# Mutating a minibinder against a Helicobacter tRNA ligase domain

The target is a Helicobacter protein containing a His/Gly/Thr/Pro-type tRNA ligase C-terminal domain: NMNIFEVVIIISNIKDSAQSEYARQIYEKLKQEGIDVLLDERDERFGAKMKDFELLGFNHALIVGKGLNEGKIEFIKREGLERQEMPSADKDVLVAQILESIK

The starting design is a 94-residue minibinder: MIEEFEEEFFENPEEFFEAPKIQLRKITKEGAKKLSKEELKVLIKRLEALERAVEEYDKKLKKDGKSDDKVKSRIDFILRIIRFLLKKVRKKAQ

In silico complex, binder last:
Amino acid sequence: NMNIFEVVIIISNIKDSAQSEYARQIYEKLKQEGIDVLLDERDERFGAKMKDFELLGFNHALIVGKGLNEGKIEFIKREGLERQEMPSADKDVLVAQILESIK
Amino acid sequence: MIEEFEEEFFENPEEFFEAPKIQLRKITKEGAKKLSKEELKVLIKRLEALERAVEEYDKKLKKDGKSDDKVKSRIDFILRIIRFLLKKVRKKAQ
């Protein structure tokens, strides 16, 4: 089977340097794990990025948004419409949790 | 395909991205299936045609002075997806 991007990382507000830097760090860590990951760092509204995620049929999203200030990241499984919050403080723990969730 | 994109986006470049996104959706749905090497070759040709159409539209927008940072960002996003898929399908078709 042809695989598409396994995880799409969506930066909610690219002008927020904390969100952008965190998202890029997780992007690089997932790439190091061999995951096909797409970073959506376009200067677009969050809703438009979510519409593209759904339209293009990607299976998993990691949303880096305002919740980062509270130590939280959202993870979405499109199939089953599952949405969960994951702790963001330890990037290695987050990556491990993402890897377990996409298997 | 080129004529379809040019007509659809000529007057409003910000709407350009709907048609190629729809085509990419169809391609990714087909690519999720178990495909023969011949079917993979068909997907390659479709992706190559789509890549050419997006690149030609990008050139037209630049020549017409209608390319700004947001338009370029949207084009680059689409091209990144197309090129990623081409790499994956070509490897699997070998």

The site on the target is a hydrophobic patch formed by M2, I4, F5, L38, L55, L56 and F58, bordered by the acids D36, D40, D43, E44 and D52 and the arginines R42 and R78. The binder meets it with helices 1 and 3.

All structures and outcomes here are computer predictions, not measurements of binding. Each mutant is made from, and compared with, the current lead, initially the starting design. Mutations are always in the binder.

## K70→E

K70, in helix 3, grazes the target's D43 and E44. The mutant ranks far lower, and the model cannot place it reliably. Glutamate probably brings repulsion to this acidic loop.

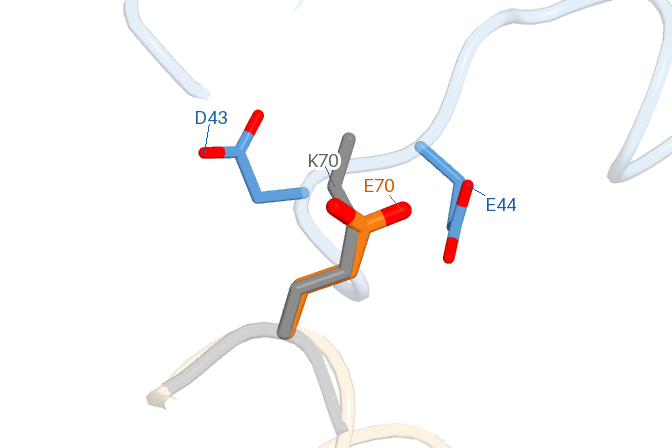
K70→E near target D43 and E44, laid onto the earlier pose, with the old side chain gray, the new one orange and target residues blue. Throughout, dashed lines are the polar contacts of just the one model drawn; the text follows the consensus of the predictions, so the two can differ.

## R74→V

One turn along, R74 lies against target E44 and forms a salt bridge with it. Valine is predicted to be tolerated, but brings no gain and is not kept. It still touches E44, while binder K70 takes over the bridge and S73 reaches target R42 and the D43 backbone, which may compensate.

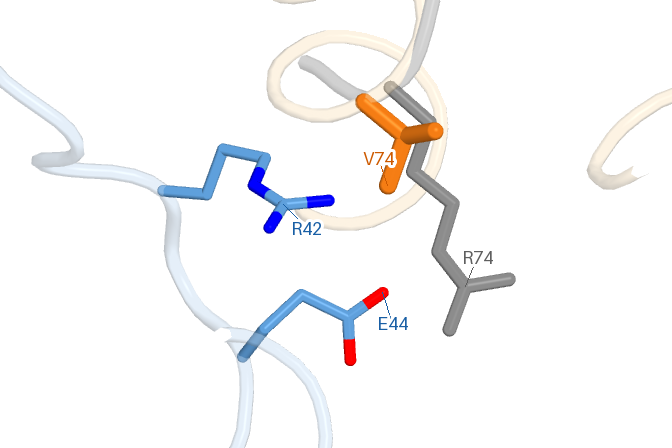
R74→V with target R42 and E44.

## R25→L

R25, in helix 1, lies across target L55, L56 and G57 and hydrogen-bonds to the L55 backbone, despite the like charge of target R78 nearby. The mutant underperforms in silico. Leucine retains only the L55 contact, and binder L24 loses target L56. Arginine's reach and polar tip seem to outweigh any repulsion.

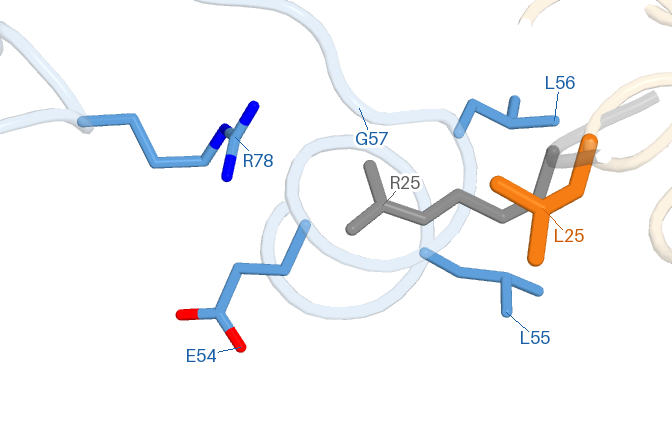
R25→L with target E54, L55, L56, G57 and R78.

## I81→V/K88→Y/V89→E

In helix 3, I81 rests on target L38, K88 touches target N3 and pairs with D36, and V89 meets target M2. The combination is predicted to be severely damaging, leaving no dependable pose. A smaller hydrophobe, a lost salt bridge and a charge beside methionine could each contribute.

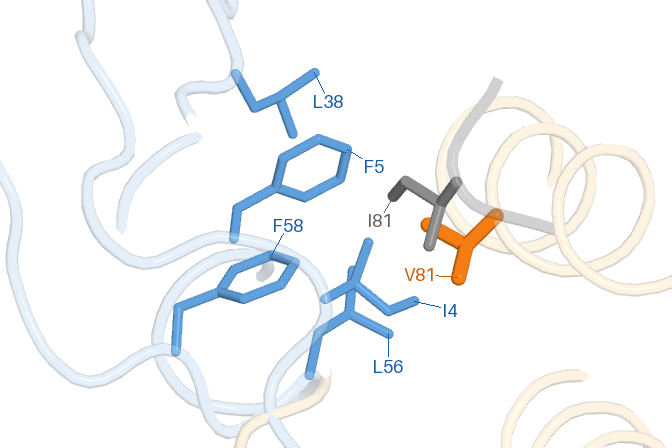
I81→V with target I4, F5, L38, L56 and F58.

## L85→Y

L85, also in helix 3, contacts target I4. This mutant is predicted to bind more tightly and becomes the current lead. Tyrosine spans both I4 and M2, so its ring probably covers more of the target's hydrophobic N-terminal segment, although binder R74 loses some packing against target E44.

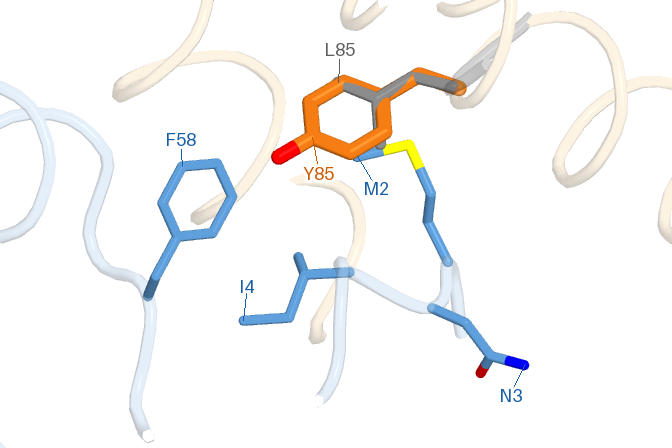
L85→Y with target M2, N3, I4 and F58.

## L24→G

L24, in helix 1, sits against target L56. With glycine the design ranks far lower and has no trustworthy pose. Removing the side chain likely leaves a hydrophobic gap, and glycine may also loosen the helix.

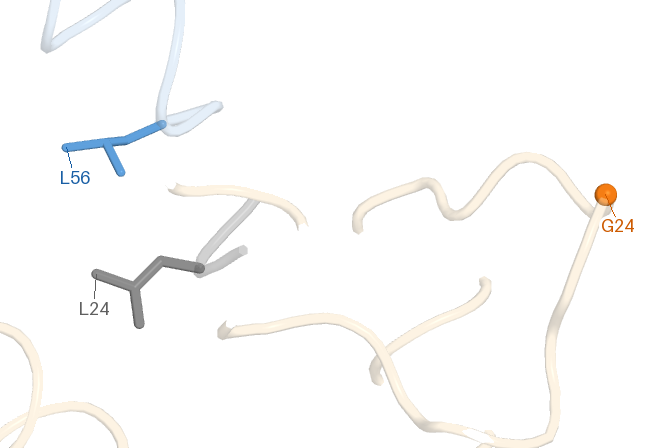
L24→G with target L56, laid onto the earlier pose.

## I27→V

I27, in the same helix, contacts target M2 in the current lead. Predicted binding is weaker with valine. One carbon shorter, it only brushes the methionine, suggesting that reach matters here.

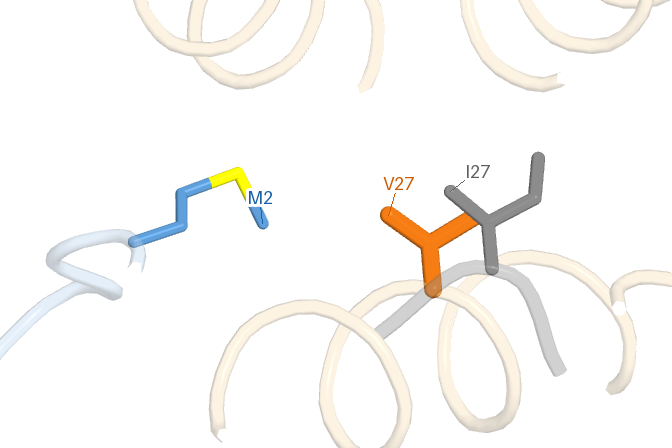
I27→V with target M2.

## V89→M

V89 meets target M2 from helix 3. Methionine outperforms it in silico and is carried forward. The contacts do not explain why: M89 has no persistent partner in this model, binder G31 loses its backbone hydrogen bond to target M2, and K92 loses packing against target N1, although R74 settles back against target E44.

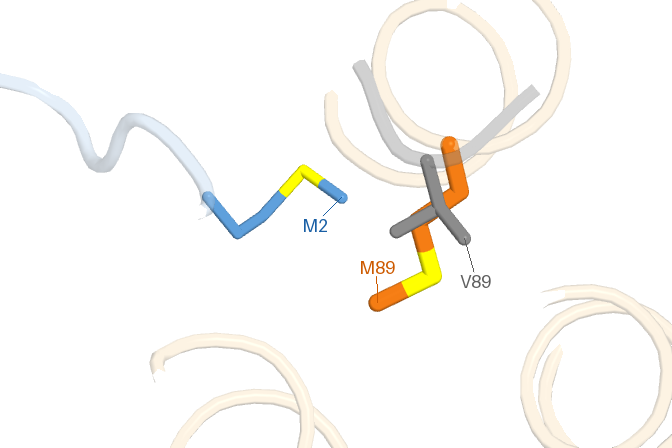
V89→M with target M2.

## R25→F

In the current lead, R25 lies over target L56 and G57, near R78. Phenylalanine is predicted to be strongly damaging. The ring touches only target L55, and binder K21 comes away from both L55 and L56. As with leucine, a purely hydrophobic side chain seems unable to follow arginine's path across this edge.

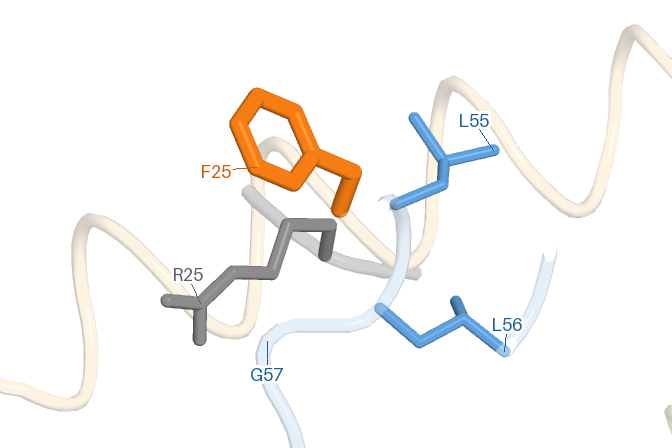
R25→F with target L55, L56 and G57.

## R25→S/A32→I/F77→M

Alongside R25's contacts with target L56 and G57, A32 skims target N1, and F77 in helix 3 nestles among target L38, D40, R42 and L56. The mutant ranks far lower, with no reliable placement. Losing the central ring is a plausible cause, but other replacements of R25 hurt on their own, so the blame cannot be assigned.

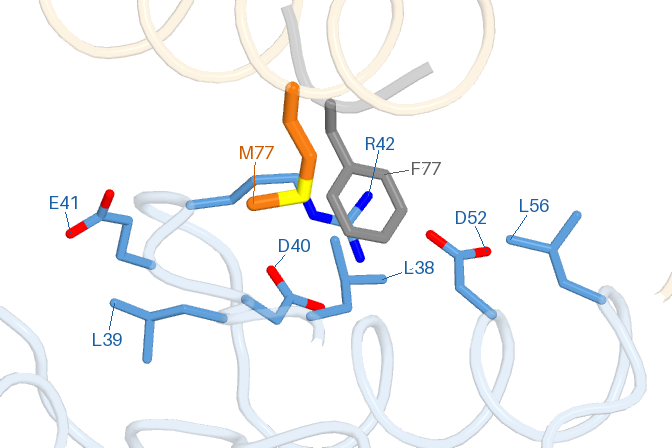
F77→M with target L38, L39, D40, E41, R42, D52 and L56, laid onto the earlier pose.

## T28→Q/K33→R/F84→K

T28 in helix 1 and K33 in the following loop have no lasting target contacts in the current lead, while F84 in helix 3 covers target I4, F5 and D36. Together the mutations rank lower. Q28 grazes target L56 and G57, R33 stays free, and K84 keeps phenylalanine's partners while adding a salt bridge to D36. These contacts offer no clear reason for the drop.

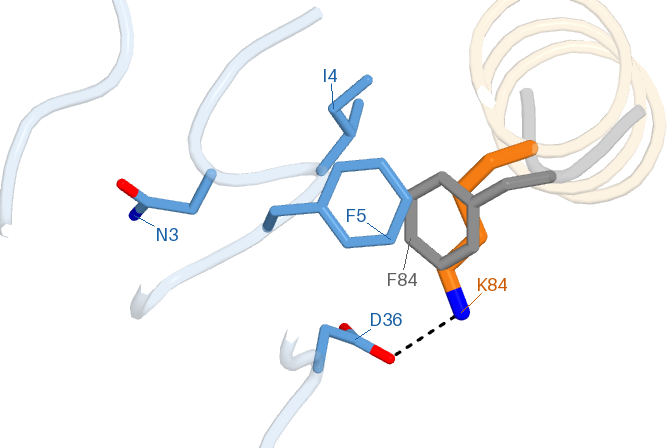
F84→K with target N3, I4, F5 and D36.

## P20→M/G31→L/F84→K

Neither P20 nor G31, both in helix 1, now holds a target contact, and F84 again starts against target I4, F5 and D36. This set is predicted to be advantageous, and all three mutations enter the current lead.

M20 remains unengaged, L31 brushes target M2, and K84 again packs with its stem while pairing with D36. Binder R25 recovers its hydrogen bond to the target's L55 backbone, and I81 reaches target F58. Replacing proline and glycine may steady helix 1, but no single mutation can take the credit. Since F84→K appears in both this mutant and the previous one, its companions probably decide the difference.

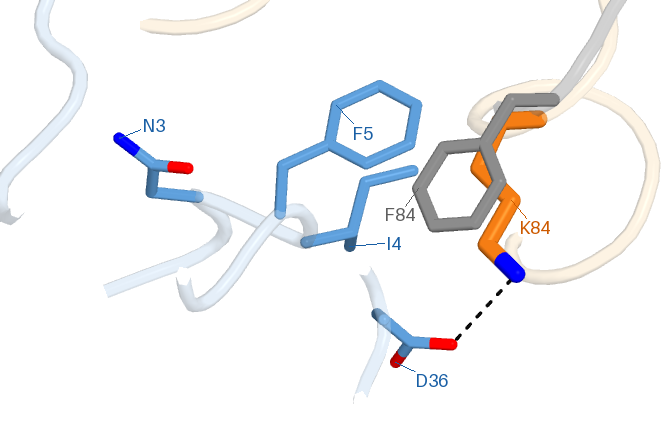
F84→K with target N3, I4, F5 and D36.

## F77→Y

F77 sits among target L38, D40, R42 and L56. Tyrosine leaves the ranking essentially unchanged, so phenylalanine stays. The new ring keeps all but L38, while binder K21 loses target L56. The partly polar surroundings apparently accommodate a hydroxyl without rewarding it.

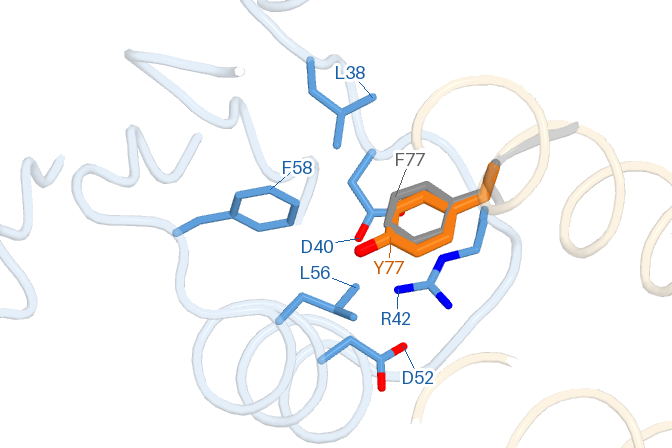
F77→Y with target L38, D40, R42, D52, L56 and F58.

## K84→Y

K84 lies on target I4 and F5 and is salt-bridged to D36. The mutant ranks about level with the current lead and is not adopted. Tyrosine covers the same residues and hydrogen-bonds to D36; binder Y85 gains target F5, while R25, F77 and I81 each lose an interaction. Position 84 evidently need not be charged.

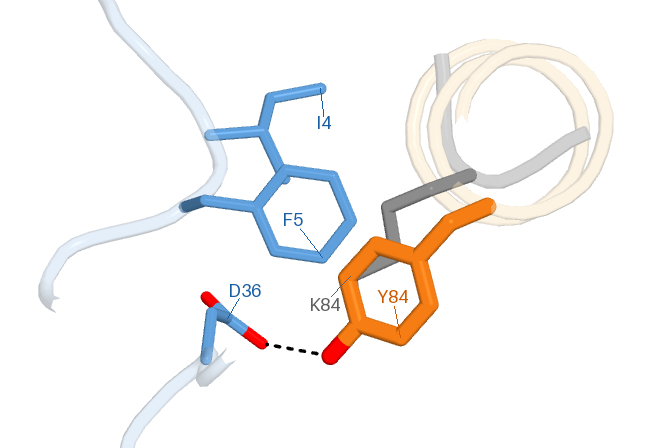
K84→Y with target I4, F5 and D36.

## F17→N/K21→R/L24→V

In helix 1, F17 has no stable target contact, K21 lies over target L55 and L56 and pairs with D52 near R42, and L24 touches target L56. Binding is predicted to be much weaker. N17 stays free and R21 keeps the D52 bridge, but binder positions 21, 24, 25 and 77 all lose L56. Uncovering that leucine is a likely cause and echoes L24→G, though the mutations are not separated.

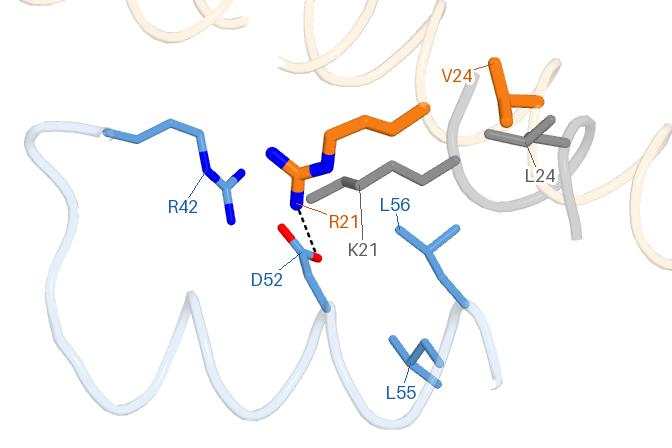
K21→R and L24→V with target R42, D52, L55 and L56.

## L31→A

L31 makes glancing contact with target M2. Alanine is predicted to be tolerated, with no advantage, so leucine remains. The same light contact persists, suggesting that leucine's bulk contributed little to the earlier gain.

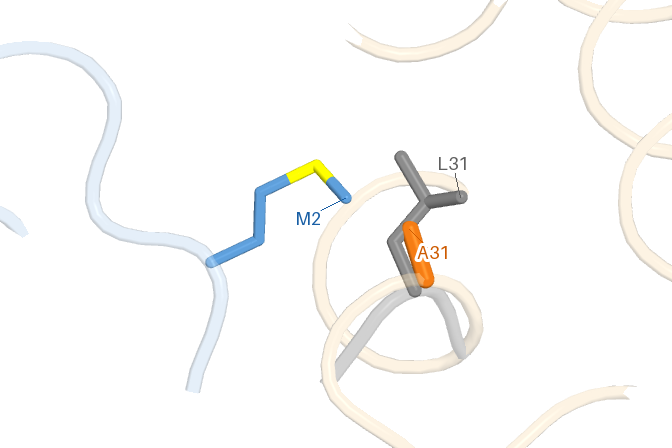
L31→A with target M2.

## K84→N

K84 bridges to target D36 while its stem covers I4 and F5. Asparagine underperforms in silico. It keeps I4 and F5 but loses D36, and target M2 trades binder Y85 for K92. Lysine and tyrosine both reach the aspartate, so asparagine is probably too short.

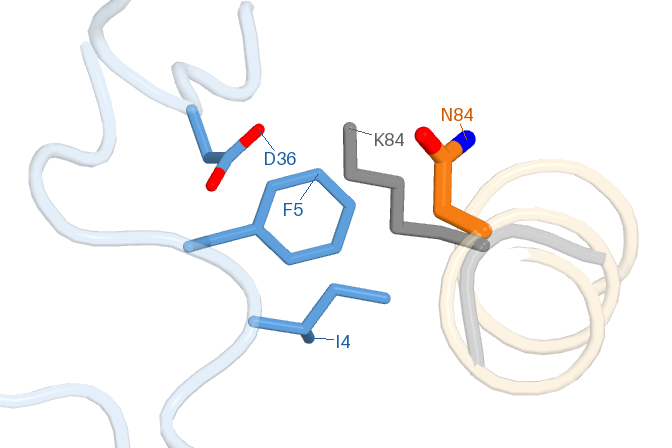
K84→N with target I4, F5 and D36.

## A32→R

A32, at the end of helix 1, lightly touches target N1 and M2. The ranking hardly moves, and the mutation is not retained. Arginine approaches the like-charged target R78 and binder Y85 loses target M2, perhaps offset by a new backbone hydrogen bond from L31 to target N1.

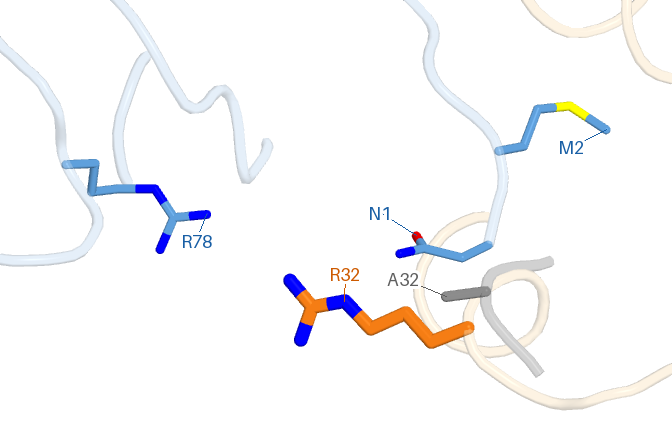
A32→R with target N1, M2 and R78.

## What this target wants from a binder

The best design carries P20→M/G31→L/F84→K/L85→Y/V89→M and ranks far higher than the start, with a confidently predicted interface. In its final model, M89 does contact target M2, and Y85 hydrogen-bonds to that residue's backbone.

Its sequence is: MIEEFEEEFFENPEEFFEAMKIQLRKITKELAKKLSKEELKVLIKRLEALERAVEEYDKKLKKDGKSDDKVKSRIDFILRIIRKYLKKMRKKAQ

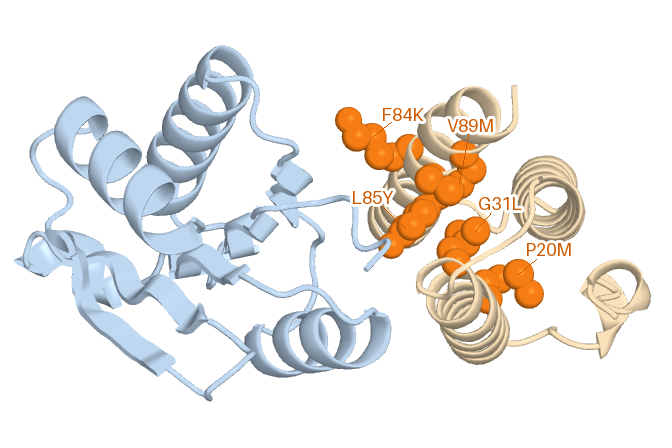
The final complex, with the target pale blue, the binder pale orange and side chains that differ from the start as orange spheres.

The predictions favor keeping target L56 covered by binder K21, L24, R25 and F77. That means a full-sized hydrophobe at 24, arginine rather than leucine or phenylalanine at 25, and either phenylalanine or tyrosine at 77. K21 also pairs with target D52, and I81 covers target F5, L38 and F58, though neither position was tested alone.

Around target M2 and I4, they favor generous hydrophobic side chains: isoleucine at 27, tyrosine at 85 and methionine at 89. Position 84 does well with a residue long enough to cover target I4 and F5 and still reach D36, which binder K88 also bridges.

Positions 31, 32 and 74 accept the single substitutions tried. The predictions argue against an acid at 70, facing target D43 and E44, and against shortening the side chains at 24, 27 and 84.